# Side-chain changes in a minibinder directed at excinuclease ABC subunit C

The starting design was an 80-residue helical minibinder, modelled against a sequence from bacterial excinuclease ABC subunit C. All structures and binding outcomes described here were computed rather than measured.

Target sequence: MFYTYIIYSESTDSYYTGYTSVGVESRVAKHNKGGNRSTKSGIPWQVVYCKSLRSKTEAIKWENFIKDQKSRQFIEKLINSEENECDIAQQ

Starting design: MSEEDKEIIRETINLVMDGNKEEARKRFKKMSDENRRALLRALAMIAYFLKGISEEDFKKLLKKLEKELTLEALFDFLAQ

Structure prediction before any mutation:
């Protein structure tokens, strides 16, 4: 299973879009430990969007499309969409 | 594709997503065929990845849009 995800930094008020073939929680933990140069300055990060996809190719296509929009408004539409798999519901 | 063309396409995507179809049609009418193709592919991507149409319907939509370079072709497909 492959995932396209978006993480949010409250400290920088910014979003980062990525993909992963491992769990999104594990990937975000790596971001929060400083394992990615481009996200280091925005630690800590929290997951705000997740979408599971059948293939690596589709996850990368969707990631690139999201990045190409260069649009915070578009990201916020994704976050609020019914197709967002980020389950904030419970504990 | 020029950065100006990309911006026009992004603005039109936002109009469609906000439900402002009439303004989107006005913008579409002024586009080159190259920009119309790019916009329609982007909207098909949104239908697939954001609105969750099936992979089969996504492929059918792309084929339809290759033949019919119009917003109506997209809207009619998604309405059925």
């Amino acid at each position: 299973m492959f995932y396209t995800y978006i993480i949010y930094s409250e400290s920088t008020d910014s979003y980062y879009t990525g993909y992963t073939s491992v769990g999104v929680e594990s990937r975000v933990a790596k971001h929060n430990k400083g394992g990615n140069r481009s996200t280091k300055s925005g630690i800590p990060w929290q997951v705000v969007y997740c979408k599971s996809l059948r293939s690596k190719t589709e996850a990368i296509k969707w990631e690139n499309f999201i990045k190409d929009q260069k649009s915070r408004q578009f990201i916020e539409k994704l976050i609020n969409s019914e197709e967002n798999e980020c389950d904030i519901a419970q504990q | 594709m020029s950065e100006e063309d990309k911006e026009i396409i992004r603005e039109t995507i936002n109009l469609v997503m906000d439900g402002n179809k009439e303004e989107a049609r006005k913008r579409f009418k002024k586009m080159s065929d190259e920009n119309r193709r790019a916009l329609l592919r982007a909207l098909a991507m949104i239908a697939y990845f954001l609105k969750g149409i099936s992979e089969e319907d996504f492929k059918k939509l792309l084929k339809k849009l290759e033949k019919e370079l119009t917003l109506e072709a997209l809207f009619d497909f998604l309405a059925q």

The binder met the target mainly through its first and third helices. On helix 3, Ala42, Met45, Ile46, Phe49 and Leu50 covered a largely hydrophobic surface that included target Trp62, Phe65, Phe74 and Leu78, while binder Tyr48 hydrogen-bonded to target Glu58. Helix 1 made more polar contacts: its Arg10 bonded to the backbone of target Asp68 and Gln69, and its Glu3 and Asp18 formed salt bridges with target Lys70 and Lys77, respectively. Each mutant was built from and compared with the best design so far, termed the reference.

## 1. Arg10 to Asn

With Arg10 changed to Asn, predicted binding rose. The helix 1 arginine had bonded to the backbone of target Asp68 and Gln69, but held its positive charge near target Lys70. The neutral asparagine kept the Gln69 bond, so relief of repulsion may explain the gain. Elsewhere, new contacts included a salt bridge from binder Lys51 to target Glu83. This mutant became the reference.

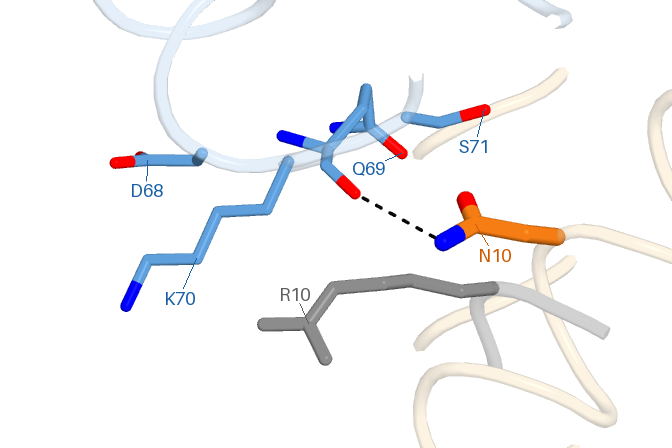
Arg10 to Asn beside target Asp68, Gln69, Lys70 and Ser71, with the old side chain gray, the new one orange and target residues blue. Each close-up shows one of several predicted models, with close polar atoms joined by dashes; the text counts only contacts that most of the models share.

## 2. Phe49 to Met

The predicted consequence of changing Phe49 to Met was greatly weakened binding. From helix 3, the ring had rested against target Leu53, Glu58, Lys61 and Trp62. Methionine retained only Leu53 and Trp62, suggesting that coverage of Glu58 and Lys61 mattered. A new contact between binder Met45 and target Trp62 did not compensate.

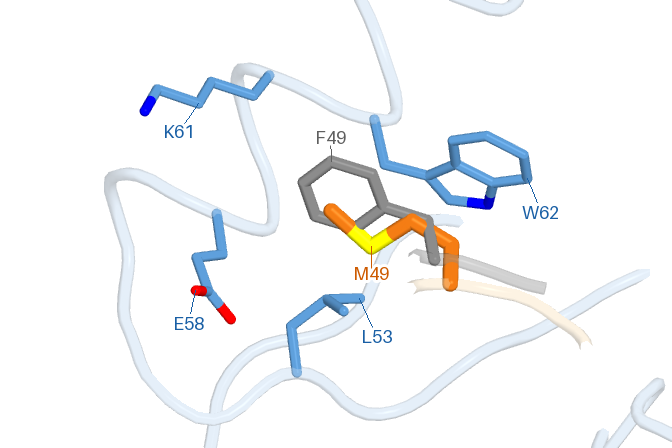
Phe49 to Met among target Leu53, Glu58, Lys61 and Trp62.

## 3. Met45 to Trp and Lys51 to Arg

The mutant combining Met45 to Trp with Lys51 to Arg was predicted to be a far weaker binder than the reference. On helix 3, Met45 had lain against target Phe65, and Lys51 had paired with target Glu83. The mutant could not be placed reliably on the target. Tryptophan adds bulk and arginine reshapes the charged group, but their effects could not be separated.

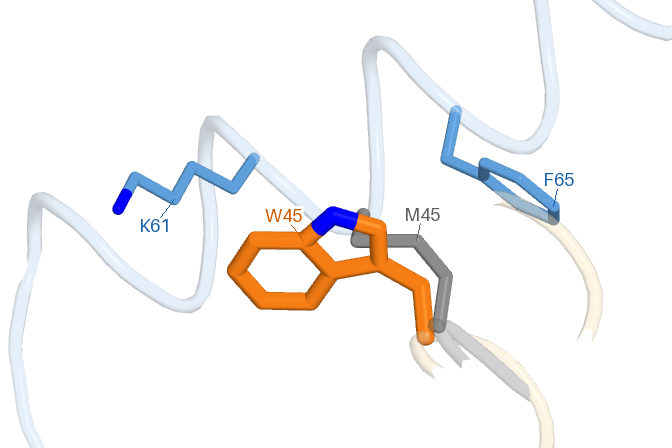
Met45 to Trp near target Lys61 and Phe65.

## 4. Tyr48 to Phe

Set against the reference, the Tyr48 to Phe mutant showed inferior computed binding. The helix 3 ring still touched target Glu58, but without its hydroxyl it could no longer hydrogen-bond to that residue. This polar contact therefore appeared to add something beyond packing alone.

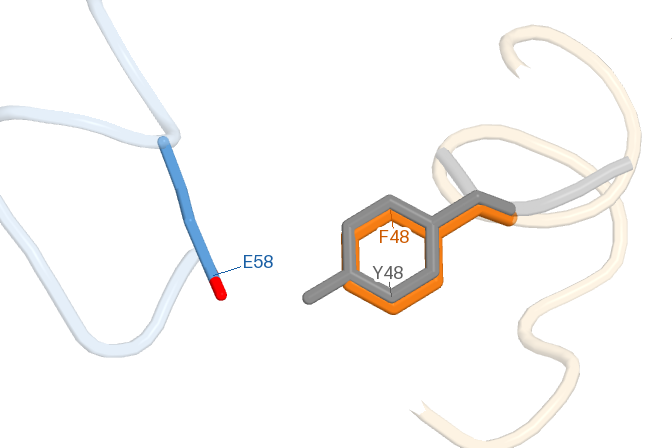
Tyr48 to Phe beside target Glu58.

## 5. Asp18 to Ser

Changing Asp18 to Ser severely compromised predicted affinity. The salt bridge from helix 1 to target Lys77 gave way to a hydrogen bond. Since serine still reached the lysine, the missing negative charge was the likely cause.

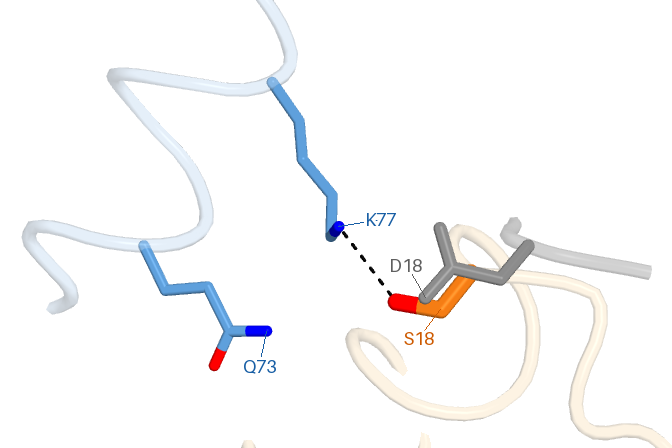
Asp18 to Ser with target Gln73 and Lys77.

## 6. Asn14 to Lys and Leu50 to Tyr

Given Asn14 to Lys and Leu50 to Tyr, modelled binding dropped sharply. On helix 1, Asn14 had hydrogen-bonded to target Gln73 and leaned on target Lys77, whereas lysine only grazed Gln73. On helix 3, tyrosine kept the leucine's contacts with target Trp62 and Leu78 but exchanged Glu83 for Ser81. Binder Lys51 also lost its salt bridge, and binder Phe49 its contact with target Lys61. Either added charge or added bulk could have been responsible.

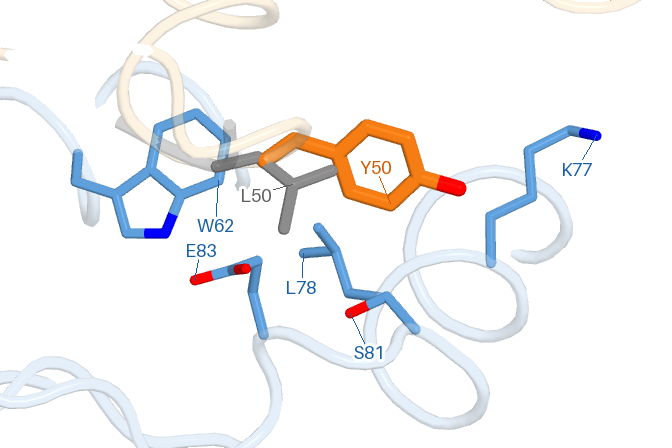
Leu50 to Tyr among target Trp62, Lys77, Leu78, Ser81 and Glu83.

## 7. Ile46 to Val and Phe49 to Leu

Changing Ile46 to Val and Phe49 to Leu resulted in strengthened predicted binding. Both helix 3 side chains became smaller while staying hydrophobic. Valine remained on target Phe65 and met Trp62 in place of Phe74. Leucine lost target Leu53 but kept Trp62, Glu58 and Lys61. Methionine had lacked those last contacts, which suggested that they mattered more than an aromatic ring. Neither change was tested alone, and both passed into the new reference.

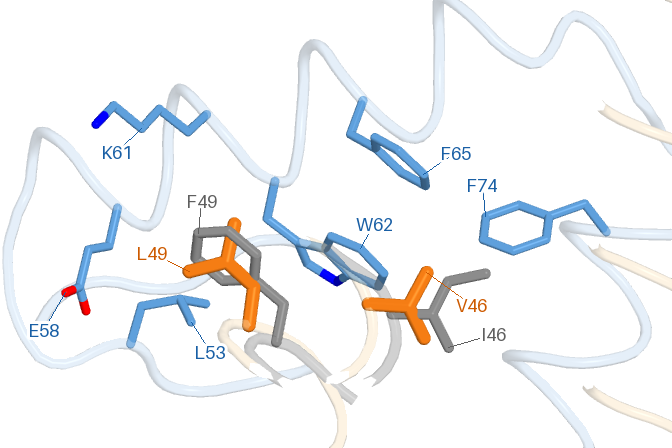
Ile46 to Val and Phe49 to Leu against target Leu53, Glu58, Lys61, Trp62, Phe65 and Phe74.

## 8. Ile13 to Lys and Leu50 to Phe

As a variant of the reference, Ile13 to Lys with Leu50 to Phe was expected to be a much weaker binder. Ile13 on helix 1 had touched target Phe74, and Leu50 on helix 3 had nestled against target Trp62, Leu78 and Glu83. No dependable arrangement emerged for the mutant. A charge beside a hydrophobic ring, crowding at binder position 50, or both may have disrupted the fit.

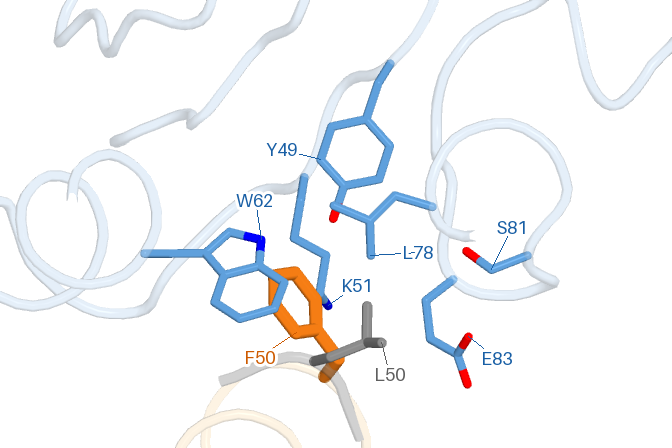
Leu50 to Phe, overlaid on the earlier design's pose, near target Trp62, Leu78, Ser81 and Glu83.

## 9. Lys21 to Ile

When the Lys21 to Ile mutant was compared with the reference, its predicted binding was far inferior. Neither residue at this helix 2 position made lasting contact with the target, and the only difference elsewhere was added packing of binder Asp18 against target Lys77. The contacts did not explain the result.

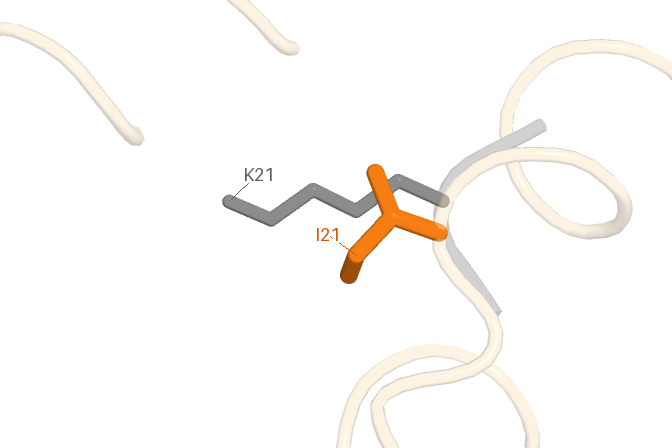
Lys21 to Ile, with no target residue close enough to be drawn.

## 10. Asn10 to Arg

The Asn10 to Arg change compromised modelled affinity. In this reference, the helix 1 asparagine hydrogen-bonded to target Gln69 and Ser71. The restored arginine lay along Gln69 and bonded to its backbone but did not engage Ser71, a loss that plausibly contributed.

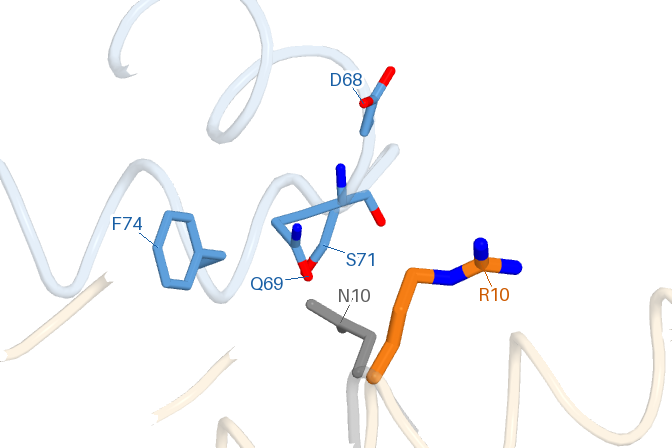
Asn10 to Arg near target Asp68, Gln69, Ser71 and Phe74.

## 11. Met17 to Val and Tyr48 to Gln

With Met17 changed to Val and Tyr48 to Gln, computed binding fell steeply. Met17 on helix 1 had spanned target Phe74 and Lys77, while Tyr48 on helix 3 had bonded to target Glu58. The mutant's position on the target was uncertain. Valine has less reach than methionine and glutamine lacks tyrosine's rigid ring, so either helix might have lost its hold.

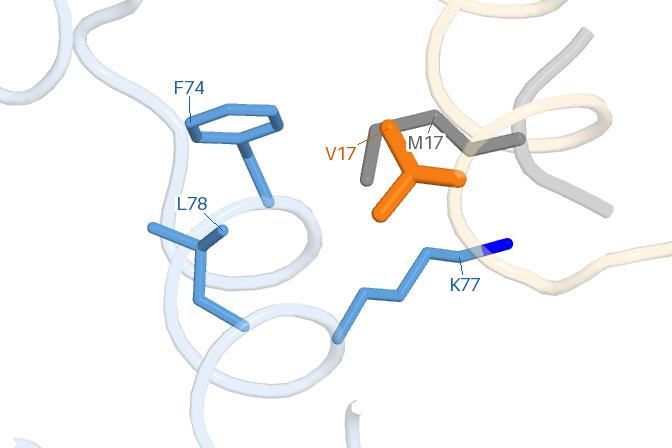
Met17 to Val beside target Phe74, Lys77 and Leu78.

## 12. Met45 to Lys and Val46 to Ile

The expected consequence of Met45 to Lys and Val46 to Ile was much weaker binding. Both helix 3 residues had rested on target Phe65, with the valine also touching target Trp62, and the mutant gave no trustworthy complex. Placing a charge on this aromatic surface was a plausible cause. However, isoleucine had previously been accommodated only alongside binder Phe49, so it could not be excluded.

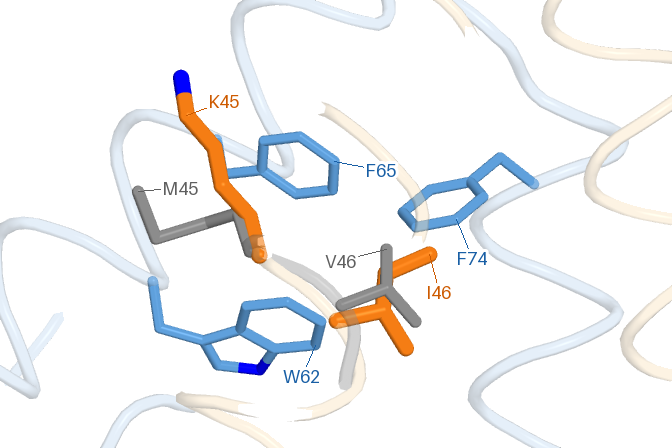
Met45 to Lys and Val46 to Ile with target Trp62, Phe65 and Phe74.

## 13. Glu3 to Ser and Lys51 to Ala

The mutant carrying Glu3 to Ser and Lys51 to Ala was modelled as a far weaker binder. Glu3 on helix 1 had only brushed target Lys70 in this reference, whereas Lys51 on helix 3 had formed a salt bridge with target Glu83. Losing that bridge may have mattered, but the changes were not separated and the mutant's binding mode remained unresolved.

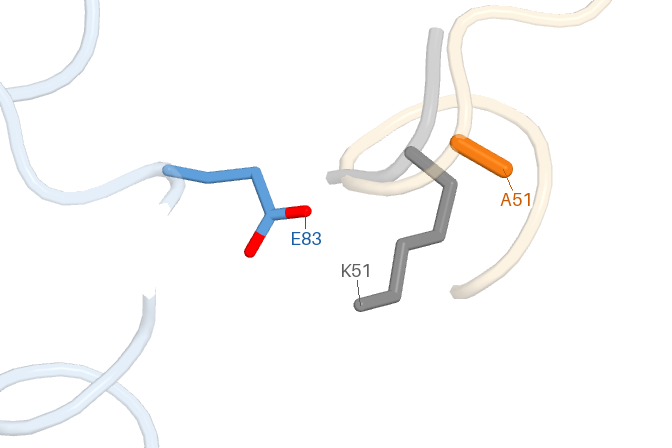
Lys51 to Ala, overlaid on the earlier design's pose, beside target Glu83.

## 14. Ala44 to Gly and Gly52 to Asp

Set against the reference, Ala44 to Gly with Gly52 to Asp gave greatly inferior predicted binding. Ala44 on helix 3 had made no persistent target contact, and Gly52 in the following loop had only skimmed target Arg54. The mutant had no well-defined placement, and the contacts offered little explanation. An effect on the binder's own backbone was possible, since glycine is less favorable in helices yet permits unusual turns.

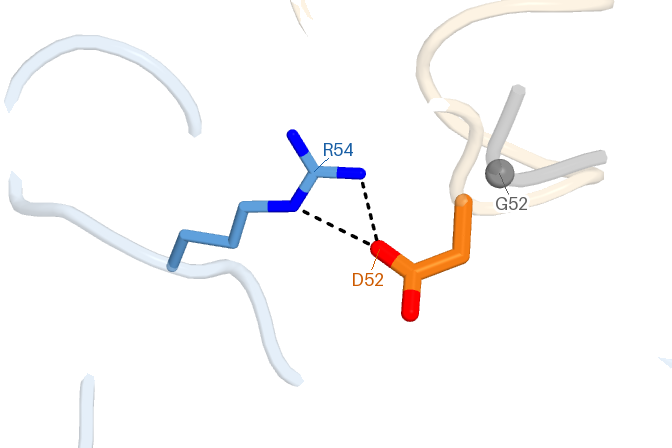
Gly52 to Asp near target Arg54.

## 15. Ala42 to Gly and Phe58 to Tyr

Together, Ala42 to Gly and Phe58 to Tyr boosted predicted affinity. On helix 3, alanine had sat against target Phe65, which glycine scarcely reached. On helix 4, neither aromatic residue engaged the target consistently. The contacts did not account for the gain, and neither change could be credited alone. Both were carried into the new reference.

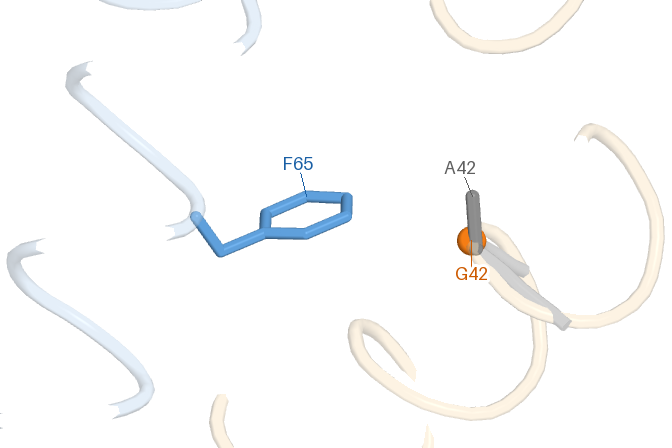
Ala42 to Gly beside target Phe65.

## 16. Asn10 to Arg

When Asn10 was changed to Arg in this reference, predicted binding dropped greatly. Hydrogen bonds to target Gln69 and Ser71 were replaced by packing against Gln69 and a bond to the backbone of Asp68. The arginine again approached target Lys70, and binder Ile13 lost touch with target Phe74. Charge repulsion and a poorer seating of helix 1 may both have contributed.

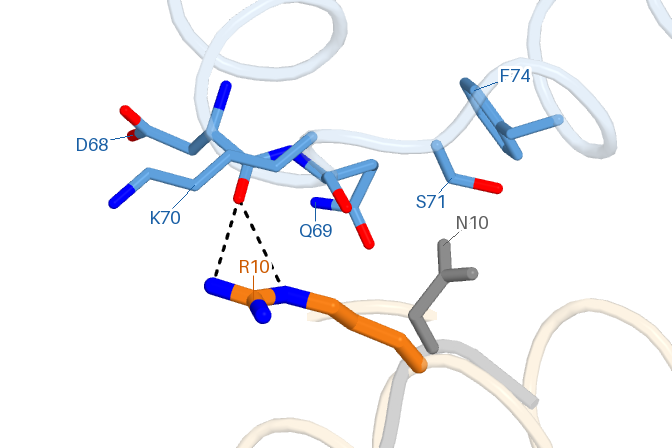
Asn10 to Arg among target Asp68, Gln69, Lys70, Ser71 and Phe74.

## The final design and the target's preferences

Mutant 15 was the best design overall, with a confidently modelled interface and far better predicted binding than the start. It carried Arg10 to Asn, Ala42 to Gly, Ile46 to Val, Phe49 to Leu and Phe58 to Tyr.

Final design: MSEEDKEIINETINLVMDGNKEEARKRFKKMSDENRRALLRGLAMVAYLLKGISEEDYKKLLKKLEKELTLEALFDFLAQ

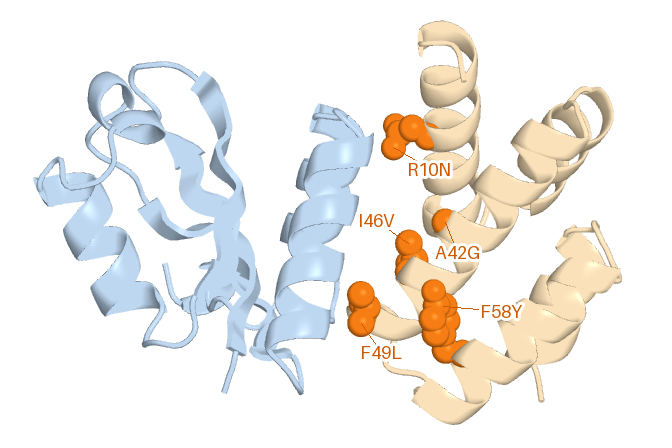
The final complex, with the target pale blue, the binder pale orange and side chains that differ from the start as orange spheres.

The predictions favored aliphatic side chains over the target's aromatic surface. Binder Ile13 and Met17 covered target Phe74, binder Met45 and Val46 covered target Phe65, and binder Val46, Leu49 and Leu50 gathered around target Trp62. In the final complex, binder Leu49 also reached target Leu53, Glu58 and Lys61.

Around this core, they favored matched polar partners: a short, neutral Asn10 for target Gln69 and Ser71, an acidic Asp18 for target Lys77, and the hydroxyl of Tyr48 for target Glu58. Each of these preferences was supported by a single change. Binder Asn14 and Lys51, which engaged target Gln73 and Glu83 respectively, also appeared worth keeping, although they were altered only in pairs.

The predictions argued against arginine at binder position 10, serine at 18, phenylalanine at 48, methionine at 49 and, for no evident reason, isoleucine at 21. More tentatively, because the evidence came from paired changes, they disfavored lysine at binder positions 13, 14 and 45, and bulky aromatic rings at 45 and 50.